The target is the SbsA Ig-like domain-containing protein from Spirosoma telluris.

Target sequence: MIGMAPFENGAQSVSTSTSVVTLRFSQKMDTRYYSFGKGPLGIESMARVKRLLGFSEDAKSFSFELEVKPNQRCQLMIGSSFRNENGDRLKPYLIDFKTID

Starting minibinder: NLEFLFYQYFPDDDGEYIFYFFIVGDYVYAFDKDGNIVSDQTIEYDENYEYEVYKENGKFYIRRIQ

Backbone model:
């Protein structure tokens, strides 16, 4: 995992108009595997994946659309089902941010 | 006392599957979109591990991963 866009993980002022998140990887990923889970704050804080946009053509990024509510703490666990082409699994990555109204 | 963990997409030659993982008591189970359980396995939940569905010989199983 290199990072994500369009906001930095941990951001405290994400607009509710922001709906598409893109994850970026340092290596080409196996496009067959992906998973999403709850974070430590439980299912009530889990961001809902509204639509999967999928892997990029070079398999180095993955995009999805989130449904977010205003003024809430949101979490989404990007699980170790994600893996590169050699089968090296992603260390679980917690997306954690707060929306504004 | 059922607790949701995560869901996993599994593309397969027979179609695209989604498996939902839950903790029931001290055990981890996976279910398909219709509510059918994946395998008769009994696997204890350990928060230090991840879990996944895999396919072998045309049948789905759960395994623990580091």

All structures and changes in binding described here are computed predictions, and none is confirmed by measurement.

## Mutant 1: Tyr7 and Tyr9

The replacements are Tyr7 to Val and Tyr9 to Phe, in the binder's first strand. Tyr7 pairs backbones with target Phe36 and packs against Phe36 and Met46. Tyr9 pairs with target Tyr34 and rests on Tyr34, Phe36 and Leu52. Does predicted binding go up, go down or stay flat?

Down, and no reliable pose emerges. Valine probably covers too little of this hydrophobic patch, though the lost hydroxyl at position 9 could contribute.

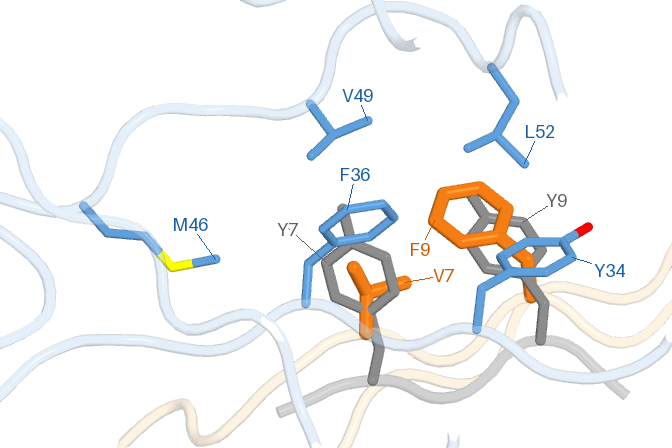
Tyr7 to Val and Tyr9 to Phe near target Tyr34, Phe36 and Met46, with old side chains gray, new ones orange and target residues blue. Dashes in these pictures mark polar contacts in a single prediction; some don't hold up in repeat predictions, and the text doesn't count them.

## Mutant 2: Phe4

Binder Phe4 to Asp changes a ring that lies against Ile43, in a target helix, and Met46. Should you prioritize this mutant?

No, predicted binding falls, and the binder's placement becomes uncertain. A short, charged side chain likely makes a poor partner for two nonpolar residues.

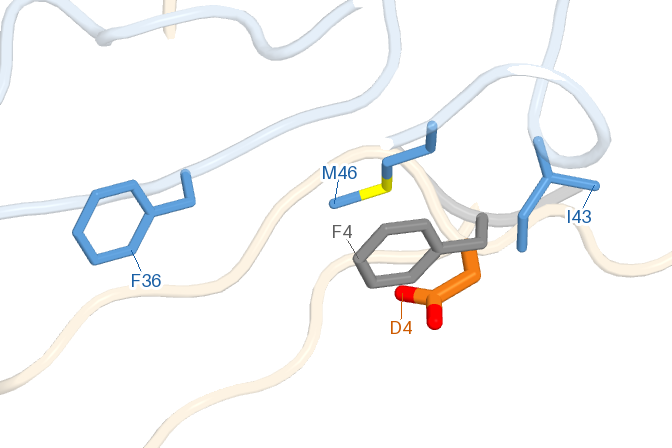
Phe4 to Asp, laid onto the earlier pose, near target Phe36, Ile43 and Met46.

## Mutant 3: Leu5 and Pro11

Here the binder takes Leu5 to Val and Pro11 to Tyr. Leu5 forms a backbone hydrogen bond with target Lys38, and Pro11 leans on target Arg32. Is this predicted to bind more strongly or more weakly than the running best?

More weakly, with no dependable pose. Valine could still make the backbone bond, so the cause is unclear and may lie with either replacement.

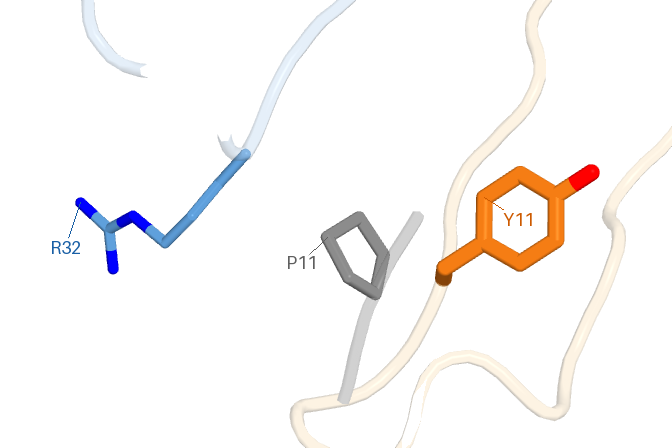
Pro11 to Tyr, laid onto the earlier pose, beside target Arg32.

## Mutant 4: Glu16 and Glu52

Binder Glu16 to Ala changes a second-strand residue with no steady target contact. Glu52 to Gln, in the fourth strand, changes one that forms salt bridges with target Arg83 and Arg89. Is predicted binding up, down or flat?

Down, and the complex cannot be modelled with confidence. Glutamine has glutamate's shape without its charge, so losing the attraction to the arginines is the likelier cause.

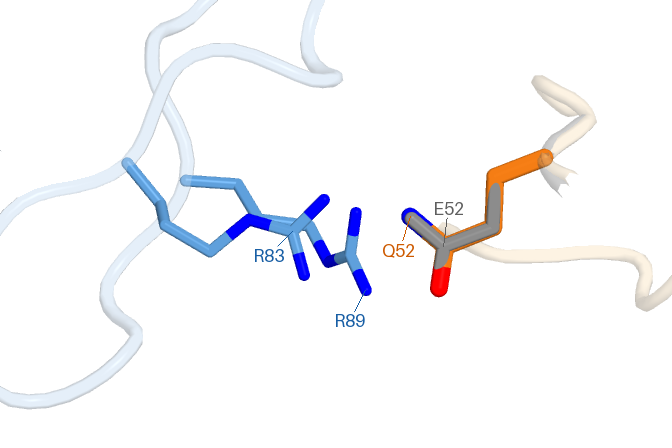
Glu52 to Gln, laid onto the earlier pose, near target Arg83 and Arg89.

## Mutant 5: Gln8 and Arg63

The binder replacements are Gln8 to Tyr and Arg63 to Tyr. Gln8 grazes target Tyr34, Ser35 and Ser81, while Arg63, in the fifth strand, sits near the like-charged target Arg83 and Arg89. Does this mutant deserve priority?

No, binding is predicted to fall, and no convincing pose appears. Removing a repulsion might seem helpful, and the contacts do not explain the loss. Perhaps one ring is hard to accommodate.

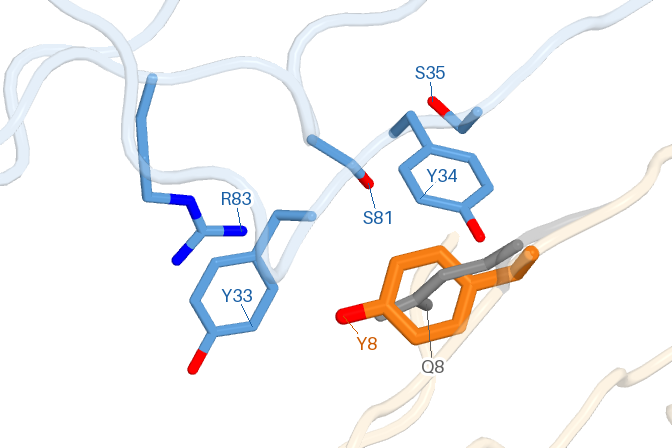
Gln8 to Tyr near target Tyr34, Ser35 and Ser81.

## Mutant 6: Tyr7 and Ile65

Binder Tyr7 to Arg alters the ring on target Phe36 and Met46, and Ile65 to Val shortens a side chain resting on target Arg89. Would you expect a stronger binder than the running best, or a weaker one?

A weaker one is predicted, with its position unresolved. Arginine probably brings an unwelcome charge to the hydrophobic patch, although the shorter valine may share the blame.

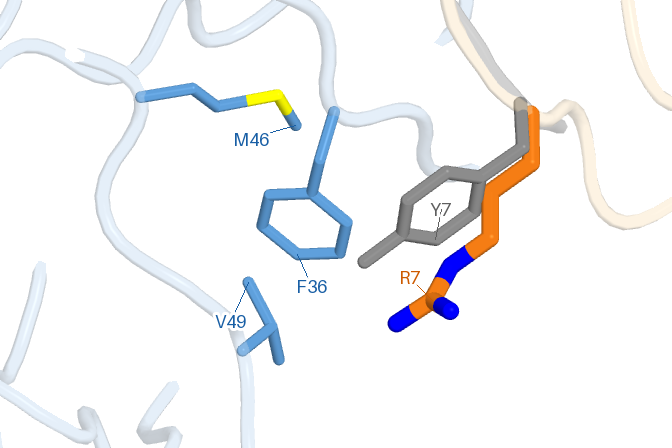
Tyr7 to Arg near target Phe36, Met46 and Val49.

## Mutant 7: Tyr9 and Glu50

This mutant combines Tyr9 to Asp with Glu50 to Tyr. Binder Tyr9 touches target Tyr34, Phe36 and Leu52, and binder Glu50 lies against target Pro92. Does computed binding rise, fall or hold steady?

It falls, leaving no trustworthy pose. Aspartate plausibly suits neither strand structure nor nonpolar neighbors, but its effect cannot be separated from that of Tyr50.

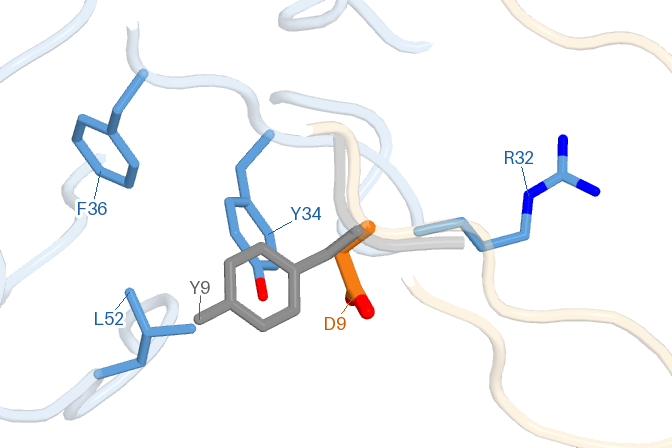
Tyr9 to Asp near target Tyr34, Phe36 and Leu52.

## Mutant 8: Tyr7 and Glu50

Now Tyr7 to Arg comes with Glu50 to Lys, changing the binder residues that meet target Phe36 and Met46, and Pro92, respectively. Should it be high on your list to make?

No, predicted binding drops and the docking is uncertain. Both Arg7 mutants lose ground, which suggests a mismatch with the hydrophobic patch. Lys50 also adds positive charge to a strand that meets target arginines.

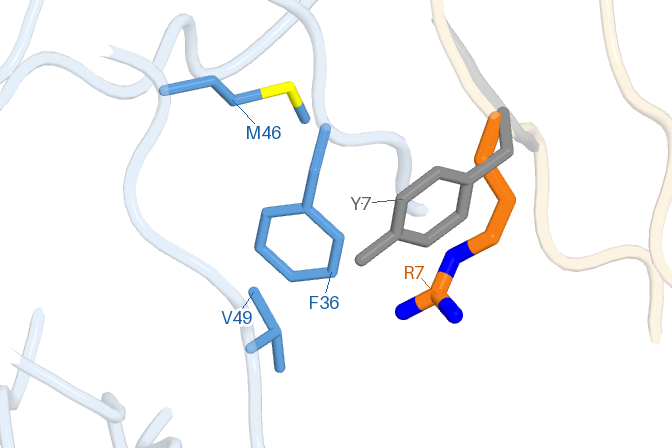
Tyr7 to Arg, laid onto the earlier pose, near target Phe36, Met46 and Val49.

## Mutant 9: Glu16 and Asp40

Glu16 to Leu and, in a loop, Asp40 to Lys replace binder residues with no lasting target contact. Is the prediction stronger or weaker than the running best?

Neither, as predicted binding is about equal. Leu16 brushes target Tyr34, Lys40 stays clear, and binder Gln8 now packs on target Ser35. Both replaced positions seem peripheral, and the starting design remains the running best.

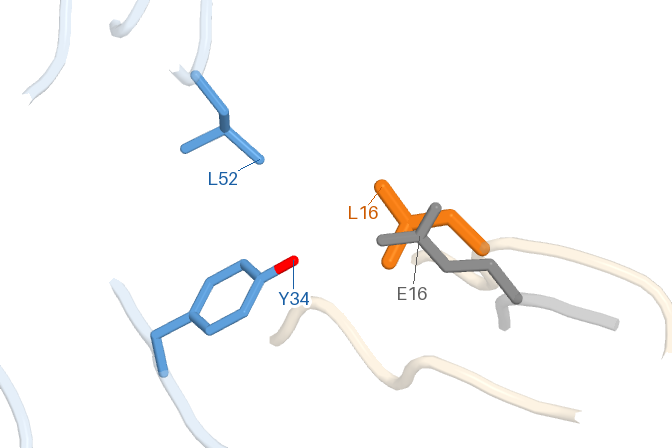
Glu16 to Leu near target Tyr34 and Leu52.

## Mutant 10: Glu3 and Leu5

Glu3 to Tyr and Leu5 to Arg both concern target Lys38. Binder Glu3 packs on it and forms a salt bridge, while Leu5 bonds to its backbone. Which way does predicted binding move, if at all?

Down, without a credible pose. Removing a negative charge and adding a positive one near the lysine probably turns attraction into repulsion.

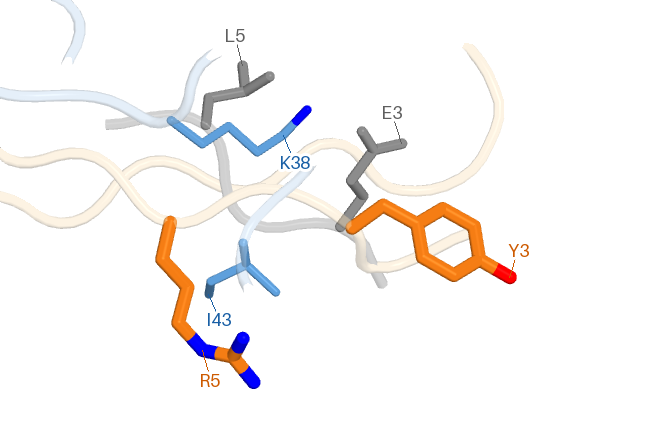
Glu3 to Tyr and Leu5 to Arg, laid onto the earlier pose, near target Lys38 and Ile43.

## Mutant 11: Phe6 and Tyr7

The binder replacements are Phe6 to Met and Tyr7 to Trp. Phe6 skims target Ser35, Phe36 and Gly37, and Tyr7 sits on Phe36 and Met46. Should you prioritize this mutant?

Yes, predicted binding rises, and it becomes the running best. Met6 touches as lightly as Phe6 did. Trp7 keeps the backbone bond to target Phe36 and packs on Tyr34, Phe36, Val49 and Leu52, leaving Met46. Binder Tyr9 gives up target Phe36 and Leu52, while binder Glu50 gains target Gly79. The larger ring likely fills the patch better, though Met6 may contribute.

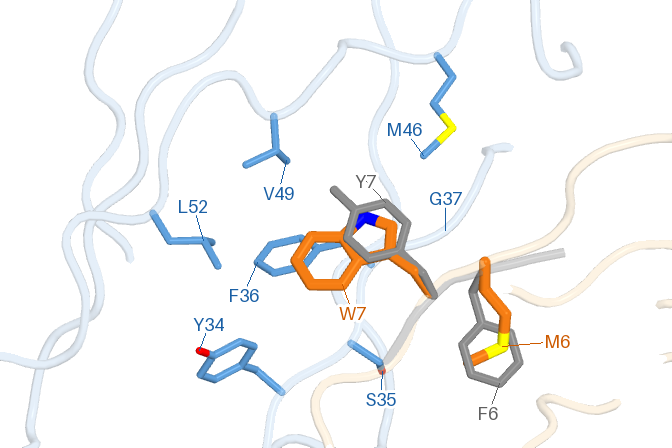
Phe6 to Met and Tyr7 to Trp near target Tyr34, Phe36, Val49 and Leu52.

## Mutant 12: Met6 and Ile23

Met6 to Phe restores the binder's original residue, and Ile23 to Leu alters its second strand. Met6 lightly touches target Ser35, Phe36 and Gly37, and Ile23 just reaches target Lys38. Is this expected to be stronger or weaker than the running best?

Weaker, by prediction, with no settled pose. Such faint contacts explain little. Phe6 may fit poorly alongside Trp7, or Leu23 may disturb the binder's own packing.

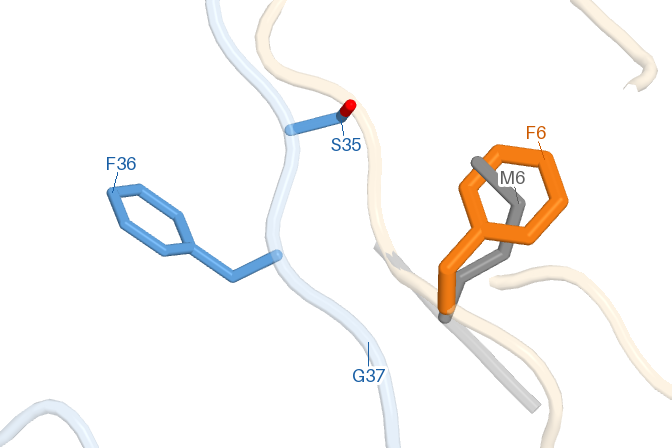
Met6 to Phe near target Ser35, Phe36 and Gly37.

## Mutant 13: Tyr9 and Phe10

The binder takes Tyr9 to Val and Phe10 to Met. Tyr9 now packs on target Arg32 and Tyr34 and pairs with the Tyr34 backbone, while Phe10 has no consistent contact. Is predicted binding up, down or flat?

Up, and both replacements carry forward. Val9 keeps the bond and packing with target Tyr34, and Met10 reaches target Tyr33, although binder Glu52 loses its salt bridge to target Arg83. With Trp7 covering the patch, position 9 may not need a ring, and Met10's new contact could supply the gain.

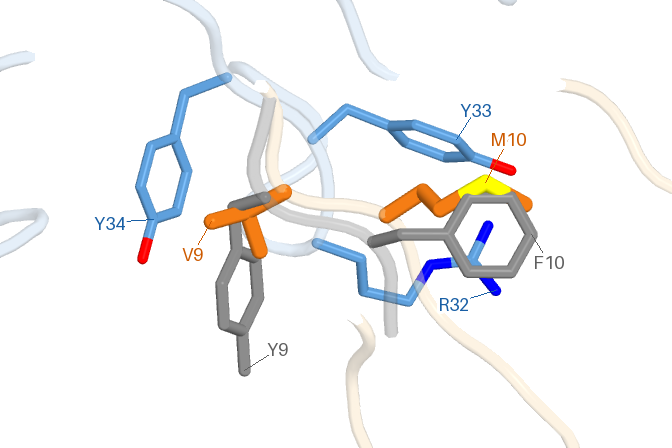
Tyr9 to Val and Phe10 to Met near target Arg32, Tyr33 and Tyr34.

## Mutant 14: Pro11

Binder Pro11 to Glu changes a first-strand residue resting against target Arg32 and Tyr33. Is this one to prioritize?

Yes, predicted binding rises greatly, making it the running best. Glu11 packs on target Arg32 and forms a backbone hydrogen bond with it. Elsewhere, binder Glu3 packs on target Lys38 again and Glu52 regains target Arg83, though binder Arg63 also nears that like charge.

Proline lacks a backbone NH, so replacing it probably lets the strand pairing extend. Tyrosine has that NH too, yet mutant 3 fares worse, so the side chain, the accompanying Val5 or the intervening replacements may matter.

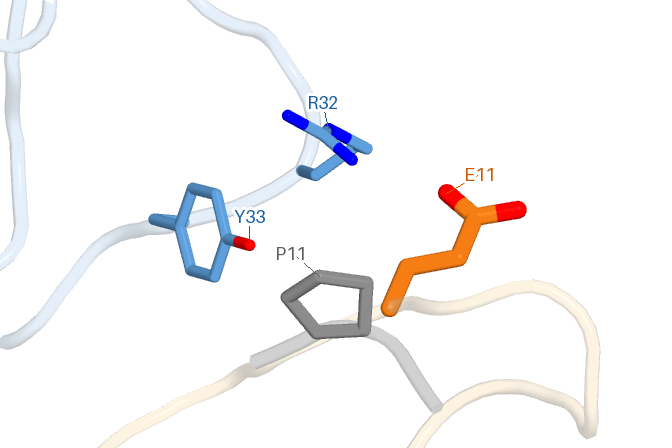
Pro11 to Glu beside target Arg32 and Tyr33.

## Mutant 15: Glu16 and Glu52

Glu16 to Arg and Glu52 to Arg reverse two binder charges. Glu16 grazes target Tyr34, while Glu52 hydrogen-bonds to target Ser81 and forms salt bridges with Arg83 and Arg89. Is the modelled binder stronger or weaker than the running best?

Far weaker. Arg16 gains a hydrogen bond to target Tyr34, but Arg52 loses the glutamate's bonds and presses against the like-charged target Arg89. Binder Ile65 also loses target Ser80. The reversal at 52 is the likely cause, consistent with the decline in the Gln52 mutant.

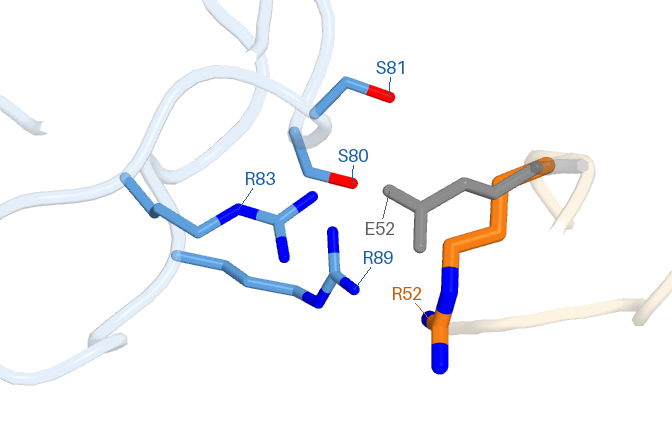
Glu52 to Arg near target Ser81, Arg83 and Arg89.

## Mutant 16: Val9 and Lys33

Val9 to Tyr returns a ring to the binder position that pairs with and packs on target Tyr34. Lys33 to Glu changes a binder loop residue with no steady contact. Does predicted binding go up, go down or stay flat?

It stays about flat, so neither replacement is kept. Tyr9 adds packing on target Arg32, and Glu33 stays clear. Binder Trp7 picks up target Tyr34, while Glu3 loses packing on target Lys38. Position 9 apparently accepts either residue, hinting that Met10 matters more in mutant 13.

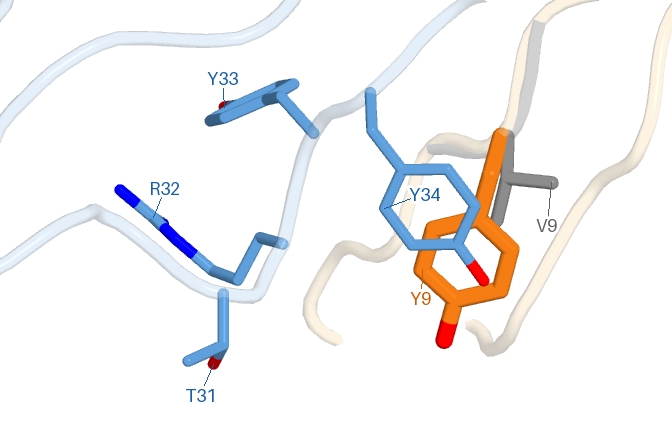
Val9 to Tyr near target Arg32, Tyr33 and Tyr34.

## Mutant 17: Leu2 and Ile37

Leu2 to Lys, in the first strand, and Ile37 to Glu, in a loop, change binder residues that make no regular target contact. Should this mutant get priority?

There is no particular reason, since predicted binding is about unchanged. Neither new residue engages the target, which probably explains the tie, although binder Glu3 loses packing on target Lys38. The running best stands.

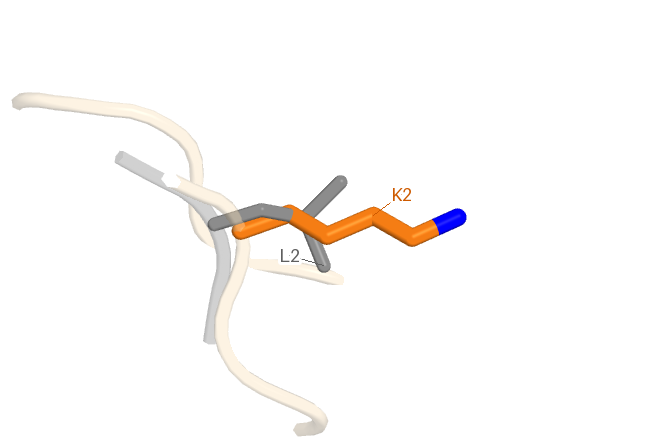
Leu2 to Lys, with no target residue close enough to be drawn.

## What the predictions favor

The overall best is mutant 14, which is predicted to bind far better than the starting design, in a confidently modelled pose. It carries Phe6 to Met, Tyr7 to Trp, Tyr9 to Val, Phe10 to Met and Pro11 to Glu.

Final sequence: NLEFLMWQVMEDDDGEYIFYFFIVGDYVYAFDKDGNIVSDQTIEYDENYEYEVYKENGKFYIRRIQ

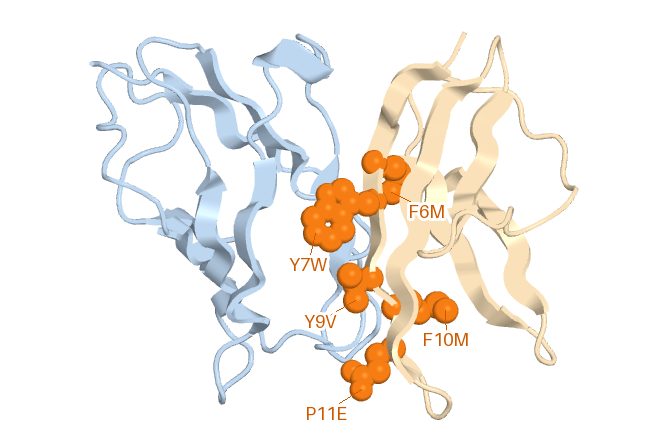
The final complex, with the target pale blue, the binder pale orange and side chains that differ from the start as orange spheres.

The predictions favor a binder strand whose positions 5, 7, 9 and 11 pair backbones with target Lys38, Phe36, Tyr34 and Arg32. Along it, they favor Phe4 against target Ile43 and Met46, a large aromatic at 7 over Phe36, Val49 and Leu52, valine or tyrosine at 9, Met10 against Tyr33, and glutamate rather than proline at 11. Acidic residues suit the target's positive charges, with binder Glu3 at Lys38 and Glu52 at Arg83 and Arg89. Binder Glu50 supports the interface at target Gly79, Ser80 and Pro92, as does Ile65 at Ser80 and Arg89.

The predictions argue against aspartate at binder position 4 and, less directly because the replacements come in pairs, against valine or arginine at 7, aspartate at 9, and losing the negative charge at 3 or 52.